Designing a minibinder for a MerR family regulator

The target is a transcriptional regulator of the MerR family from Lactobacillaceae, possibly one domain of the full protein.

Target sequence: MNINEVSKKLDISKDTLRYWEKIGLLSPVKRNASGYRDYSERDANWVYYIKALRNAGMSIERLLEFVHLYLKDIDDLDRRKQLLIEQRKELQDEIAKRQETVDYLTFKIDHFEEHVMNQKDENKGE

The site spans two stretches of the target. One runs from helical Y19, K22 and I23 into a loop carrying G24, L26, S27, P28 and K30, with S40 nearby. The other is a helical face made of I60, E61, L64, E65, H68 and L71, followed by K72 in a loop.

The binder is 63 residues long and starts as: MKSITVKRENFIALYTEIKGKYFFIVWIPDKDGYYNNYGVAIDEPLTEEEMIELAEKVLKKVQ

All structures and changes in binding here come from computation, not measurement. Each variant adds a mutation to the working design, the best binder sequence so far, and is compared with it.

1. N37G is predicted to be highly advantageous. The starting binder has no reliable placement on the target, whereas the variant is modelled with G37, in its fourth strand, just grazing target L71. So slight a contact cannot explain the gain, but removing the side chain may let the sheet sit closer or bend more easily. N37G enters the working design.

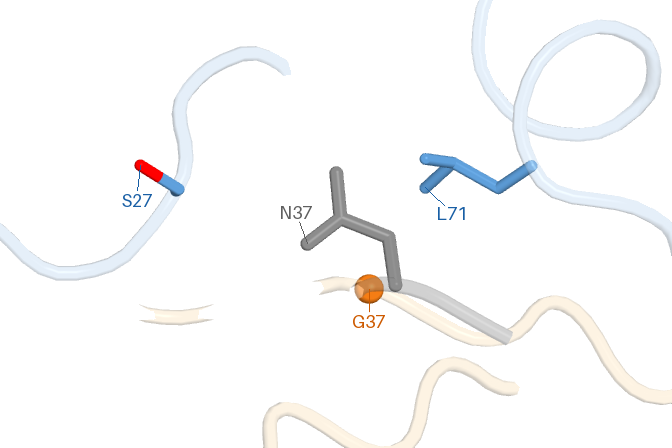
N37G near target S27 and L71, with the old side chain in gray, the new one in orange and target residues in blue. The close-ups each come from a single predicted structure, whose polar contacts are dashed; the text follows the consensus of the predictions, so the two can differ.

2. K19S leaves predicted affinity about the same. In a binder loop, lysine lies against target E61 and forms a salt bridge with it, while serine offers a hydrogen bond instead. Binder M1 also loses contact with target Y19. Either polar partner seems to suit E61, and the working design keeps K19.

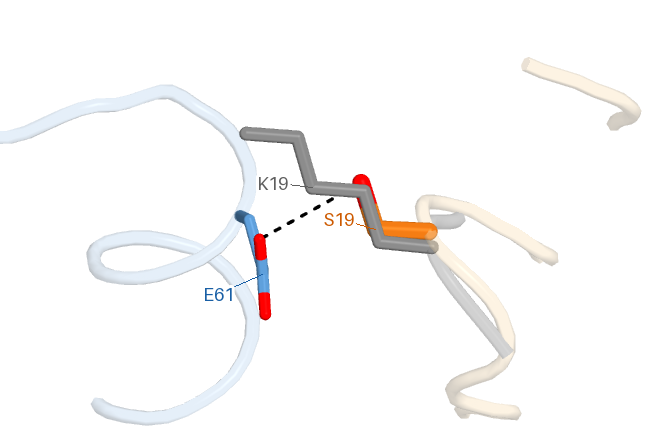
K19S beside target E61.

3. F24T is predicted to be tolerated, with no real gain. This residue in the binder's third strand hydrogen bonds to target H68 through its backbone, which threonine does just as phenylalanine did. That probably explains why the ring is dispensable. F24 stays.

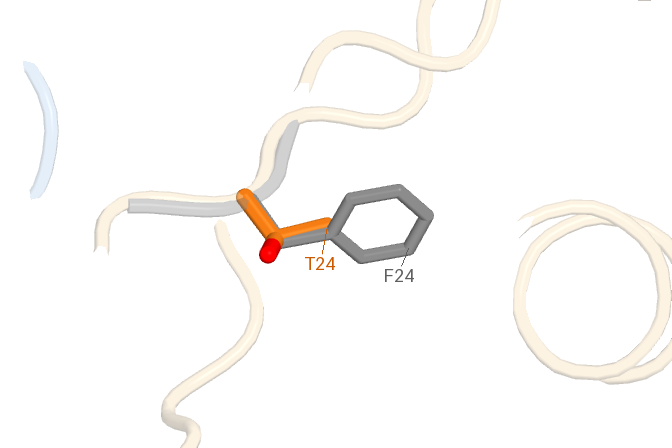
The site of F24T, with no target residue close enough to be drawn.

4. With I25V, the modelled interface neither improves nor deteriorates. Both side chains rest against target L71 from the binder's third strand, so the extra carbon of isoleucine appears to add little. The mutation is not carried forward.

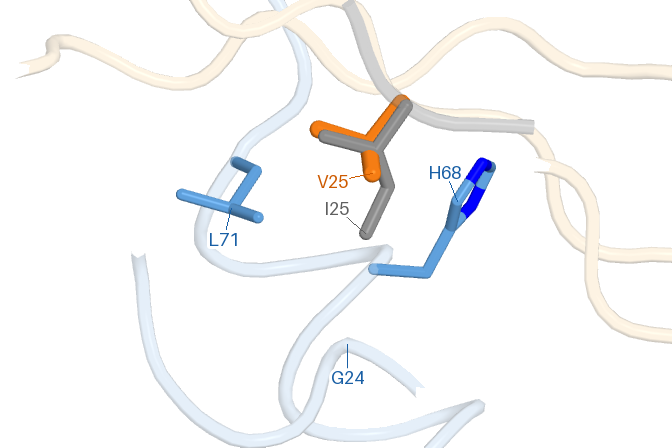
I25V with target G24, H68 and L71.

5. Y35Q underperforms in silico. Tyrosine, in the binder's fourth strand, lies against target P28, and glutamine still reaches it. Aromatic rings stack well on proline, so a flexible amide plausibly makes a poorer version of the same contact. Y35 is retained.

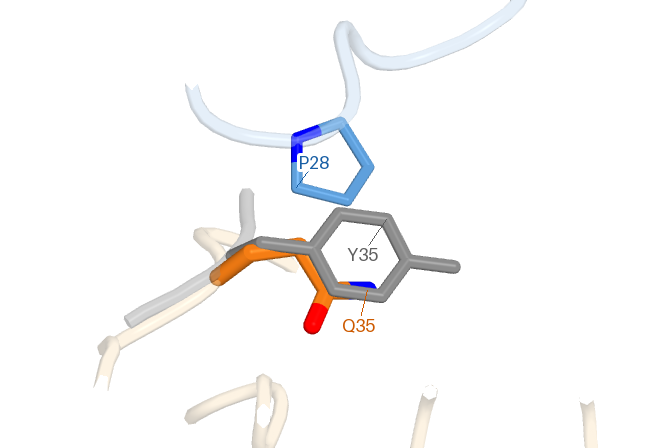
Y35Q next to target P28.

6. S3V is expected to enhance affinity. Serine in the binder's first strand hydrogen bonds to the backbone of target K22, whereas valine only brushes K22 and I23. Binder M1 also loses target Y19, and binder L14 loses target K22. The contacts do not account for the gain, though valine's preference for strands and its nonpolar surface may help. S3V joins N37G in the working design.

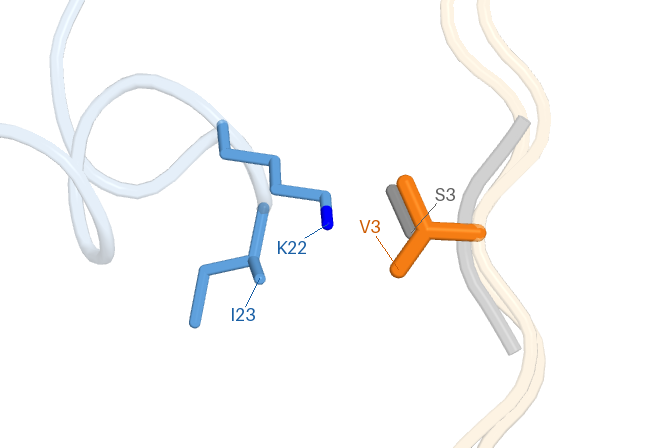
S3V near target K22 and I23.

7. F23Q gives a poorer predicted binder. From the binder's third strand, phenylalanine covers target L64, E65 and H68, while glutamine keeps only L64 and H68. Binder T16 also loses its hydrogen bond to the backbone of target I23, and binder K21 no longer nestles against target E61. This helical face seems to favor a broad ring, so F23 remains.

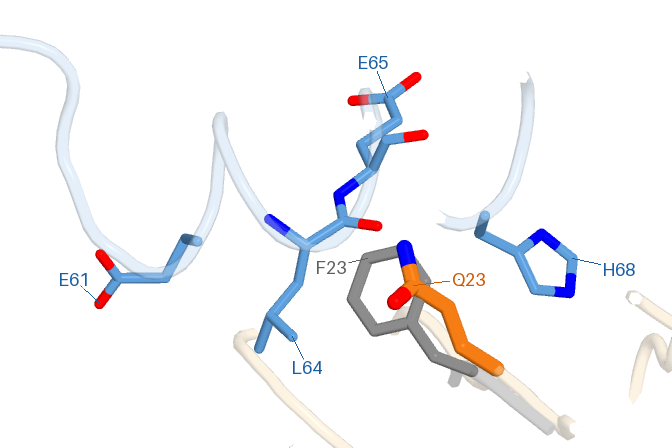
F23Q facing target E61, L64, E65 and H68.

8. V3G is expected to reduce affinity. Valine's light touch on target K22 and I23 disappears, and a new contact between binder L14 and target I23 does not compensate. Valine now ranks above both serine and glycine here, consistent with a need for a nonpolar, strand-favoring residue. V3 stays in place.

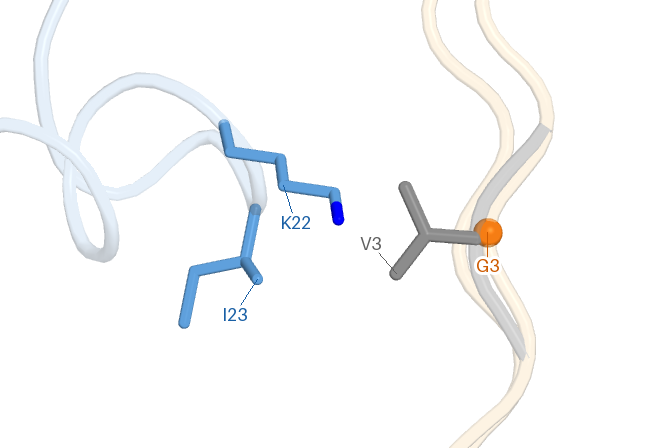
V3G near target K22 and I23.

9. The modelled interface deteriorates with W27F. Tryptophan, in the binder's third strand, touches target L26, S27, P28 and L71, bridging the loop and the helix. Phenylalanine reaches only S27 and P28, which suggests that the larger ring system is needed to span the gap. The working design keeps W27.

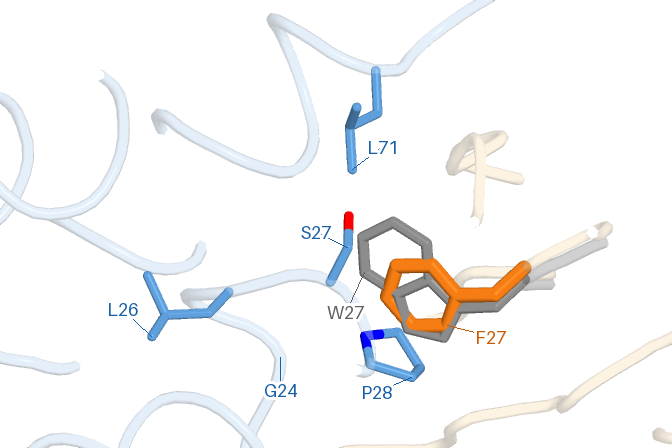
W27F among target G24, L26, S27, P28 and L71.

10. I25Q makes little difference in silico. Glutamine preserves the contact with target L71, and also lies against target G24 and hydrogen bonds to its backbone. Meanwhile, binder F24 and V40 lose their backbone hydrogen bonds to target H68, and binder W27 loses target L26. The gains and losses may cancel, and I25 is retained.

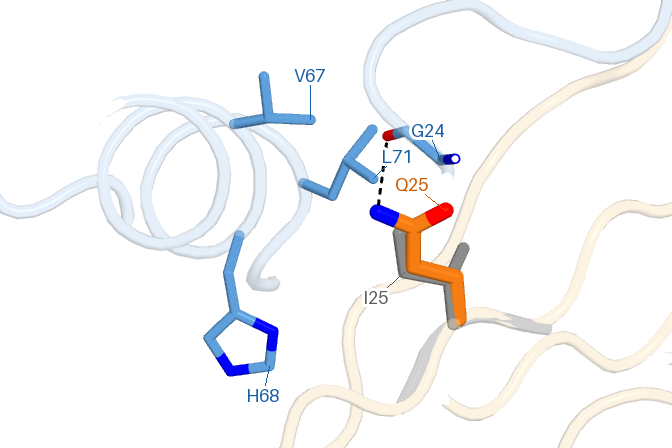
I25Q with target G24, V67, H68 and L71.

11. G33S is predicted to be damaging. Glycine in the binder's fourth strand only skims target K30. Serine makes fuller contact, but neighboring binder D32 loses its backbone hydrogen bond to K30. Glycine may allow a backbone shape or close approach that serine disturbs, and it stays.

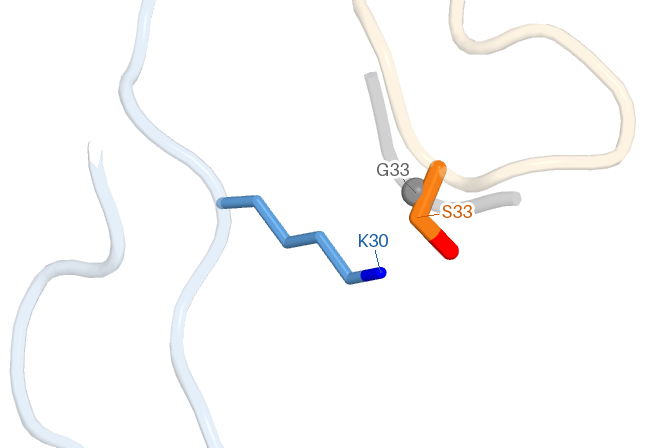
G33S beside target K30.

12. V40I performs about as well as the working design in silico. Valine and isoleucine make the same backbone hydrogen bond from a binder loop to target H68, and the larger side chain finds no new partner. The mutation is not adopted.

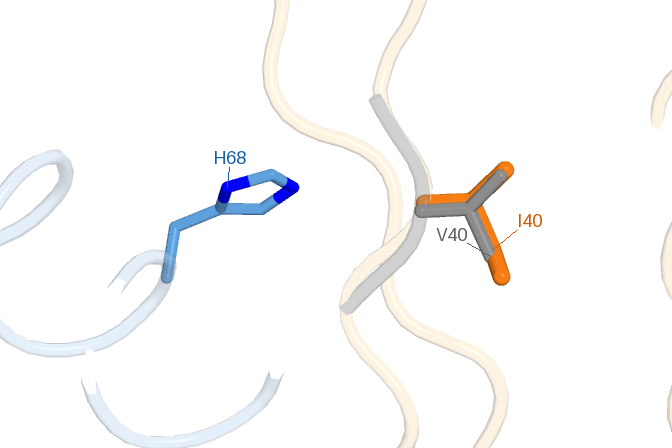
V40I beside target H68.

13. M1Q is expected to lower affinity. The binder's first residue gives up hydrophobic contacts with target I23 and I60 to lie against target Y19 and hydrogen bond with it. Binder I18 picks up target I60 and binder I25 picks up target G24, but binder K21 loses both its close contact and its salt bridge with target E61. Methionine seems the better match for this nonpolar patch and is kept.

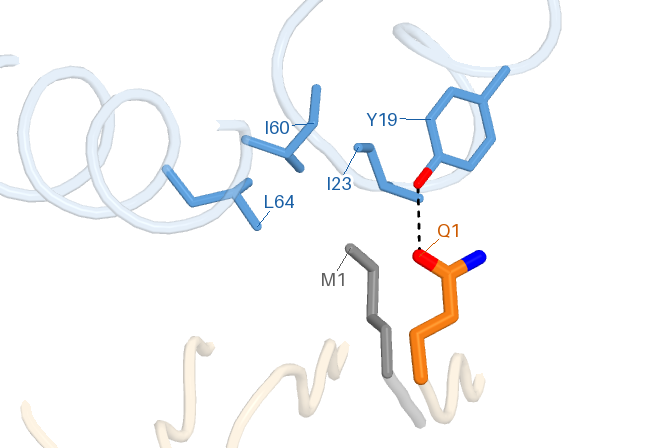
M1Q near target Y19, I23, I60 and L64.

14. I18R is a poorer predicted binder. Arginine in the binder's second strand sits against target E61, as isoleucine does, but forms no salt bridge despite the opposite charge. Binder K21 loses its close contact with E61, while binder M1 gains one with target L64. Arginine may crowd a spot already served by binder K19 and K21. I18 remains.

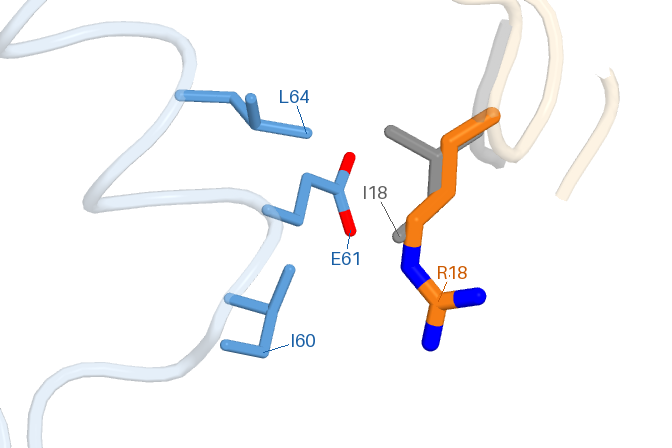
I18R with target I60, E61 and L64.

15. F23W is predicted to be tolerated without improving binding. Tryptophan keeps the contacts with target L64, E65 and H68, extends to E61 and hydrogen bonds to E65. In exchange, binder K19 loses its contact and salt bridge with E61, and binder K21 loses its salt bridge with E65. Either aromatic seems to serve better than glutamine, and F23 stays.

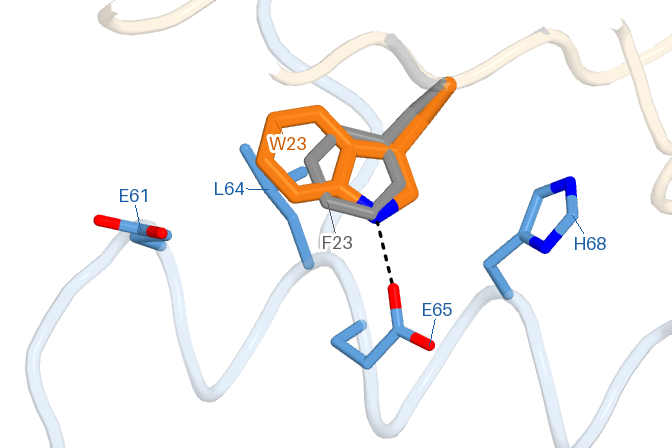
F23W facing target E61, L64, E65 and H68.

16. A41D outperforms the working design in silico. Alanine, in a binder loop, hardly reaches target H68 and K72. Aspartate hydrogen bonds to H68 and settles against K72 in a salt bridge. These side-chain interactions apparently outweigh the loss of the backbone hydrogen bonds from binder F24 and V40 to H68. A41D is carried forward with N37G and S3V.

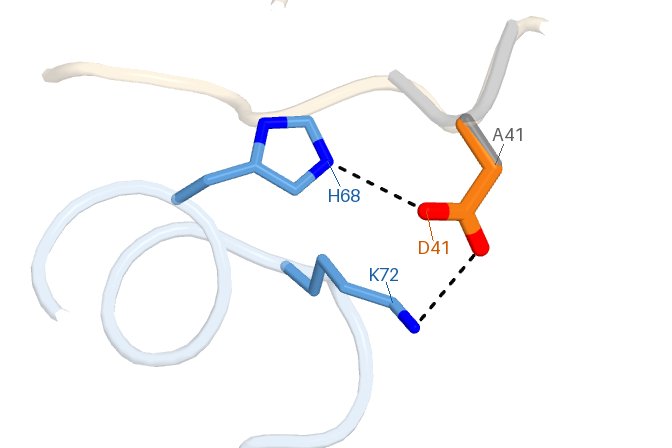
A41D with target H68 and K72.

17. Y38R has no appreciable effect on predicted affinity. Tyrosine in the binder's fourth strand makes only a glancing contact with target L71, and arginine replaces it with a salt bridge to target D73. An ion pair at the rim of an interface can be worth little because water competes for both charges, which may apply here. Y38 is kept.

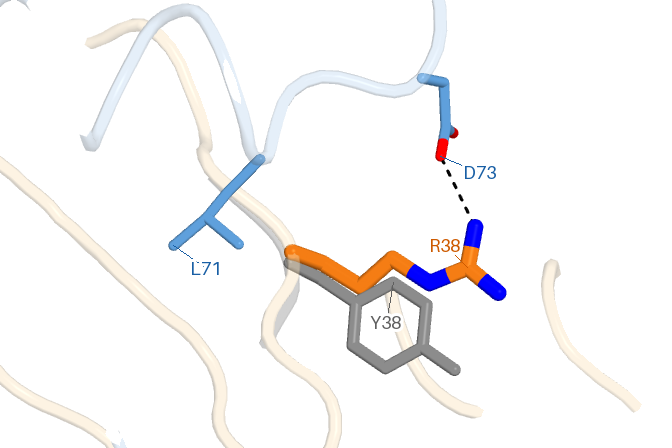
Y38R near target L71 and D73.

18. G39K is predicted to be severely damaging. Glycine in the binder's fourth strand forms a backbone-to-backbone hydrogen bond with target L71. Lysine presses against target H68, L71 and D73, and its backbone pairs with K72 and I74 instead. Binder Y38 and V58 gain contacts with target K72 and I74, respectively, but binder D41 loses its contact and salt bridge with K72 and ends up near the like charge of target D73. The added bulk probably forces this segment out of register. G39 stays.

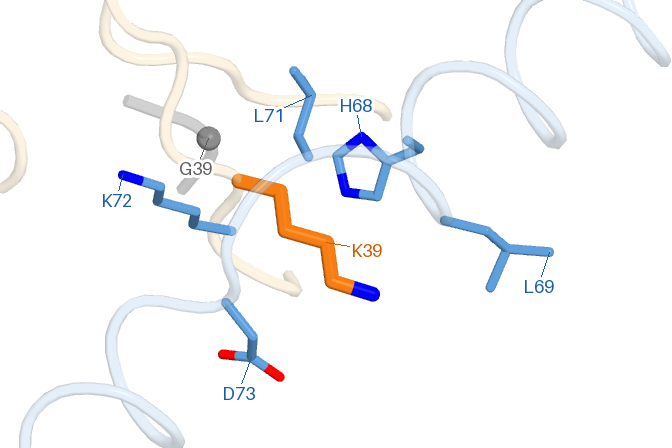
G39K among target H68, L69, L71, K72 and D73.

19. I42V is predicted to be neutral. Neither side chain in this binder loop makes lasting contact with the target. Binder V40 recovers its backbone hydrogen bond to target H68, with no evident benefit, and the working design keeps I42.

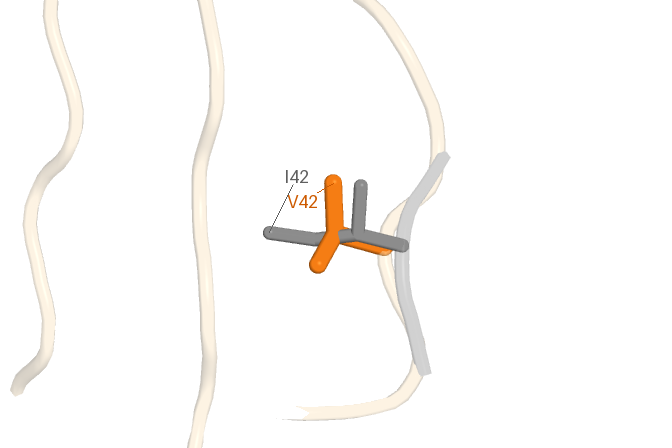
The site of I42V, with no target residue close enough to be drawn.

The best design overall is S3V+N37G+A41D. It is a far better predicted binder than the starting sequence, and its interface is modelled with confidence.

Final sequence: MKVITVKRENFIALYTEIKGKYFFIVWIPDKDGYYNGYGVDIDEPLTEEEMIELAEKVLKKVQ

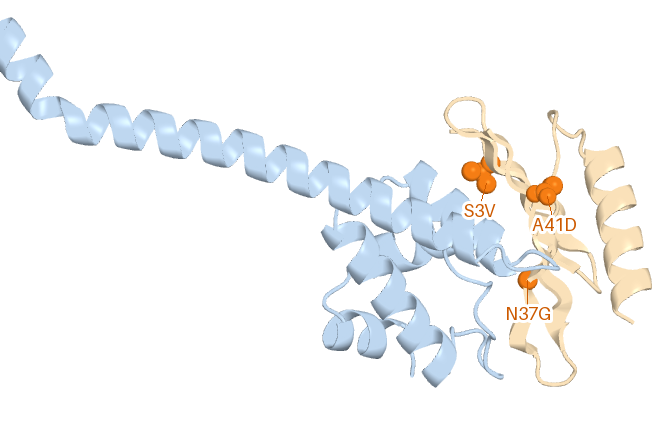
The whole final complex, with the target in pale blue, the binder in pale orange and the side chains that differ from the start as orange spheres.

For this target, the predictions favor a sheet that carries aromatic side chains to both parts of the site. Binder position 23 wants phenylalanine or tryptophan over target L64, E65 and H68. Position 27 wants tryptophan to link the target's L26 to P28 loop with L71, and position 35 prefers tyrosine against P28. Nonpolar residues are favored at binder position 1, against target I23 and I60, and at positions 3 and 18.

Space appears to matter too. The predictions favor glycine at binder positions 33, 37 and 39, near target K30 and L71, with the largest effects at 37 and 39. Among charged residues, aspartate at binder position 41 is favored for pairing with target H68 and K72. Binder K19 and K21 complement the acidic patch at target E61 and E65, although serine does as well at 19. Binder positions 24, 25, 38, 40 and 42 accept the substitutions tried with little predicted change.

The models argue against shrinking the ring at binder position 27, putting glutamine at 1, 23 or 35, stripping the side chain from 3, or filling the glycine positions. They also discourage adding positive charge simply because an acidic target residue is near: arginine brings no gain at 38 and does harm at 18, and lysine at 39 is predicted to cost the most of all.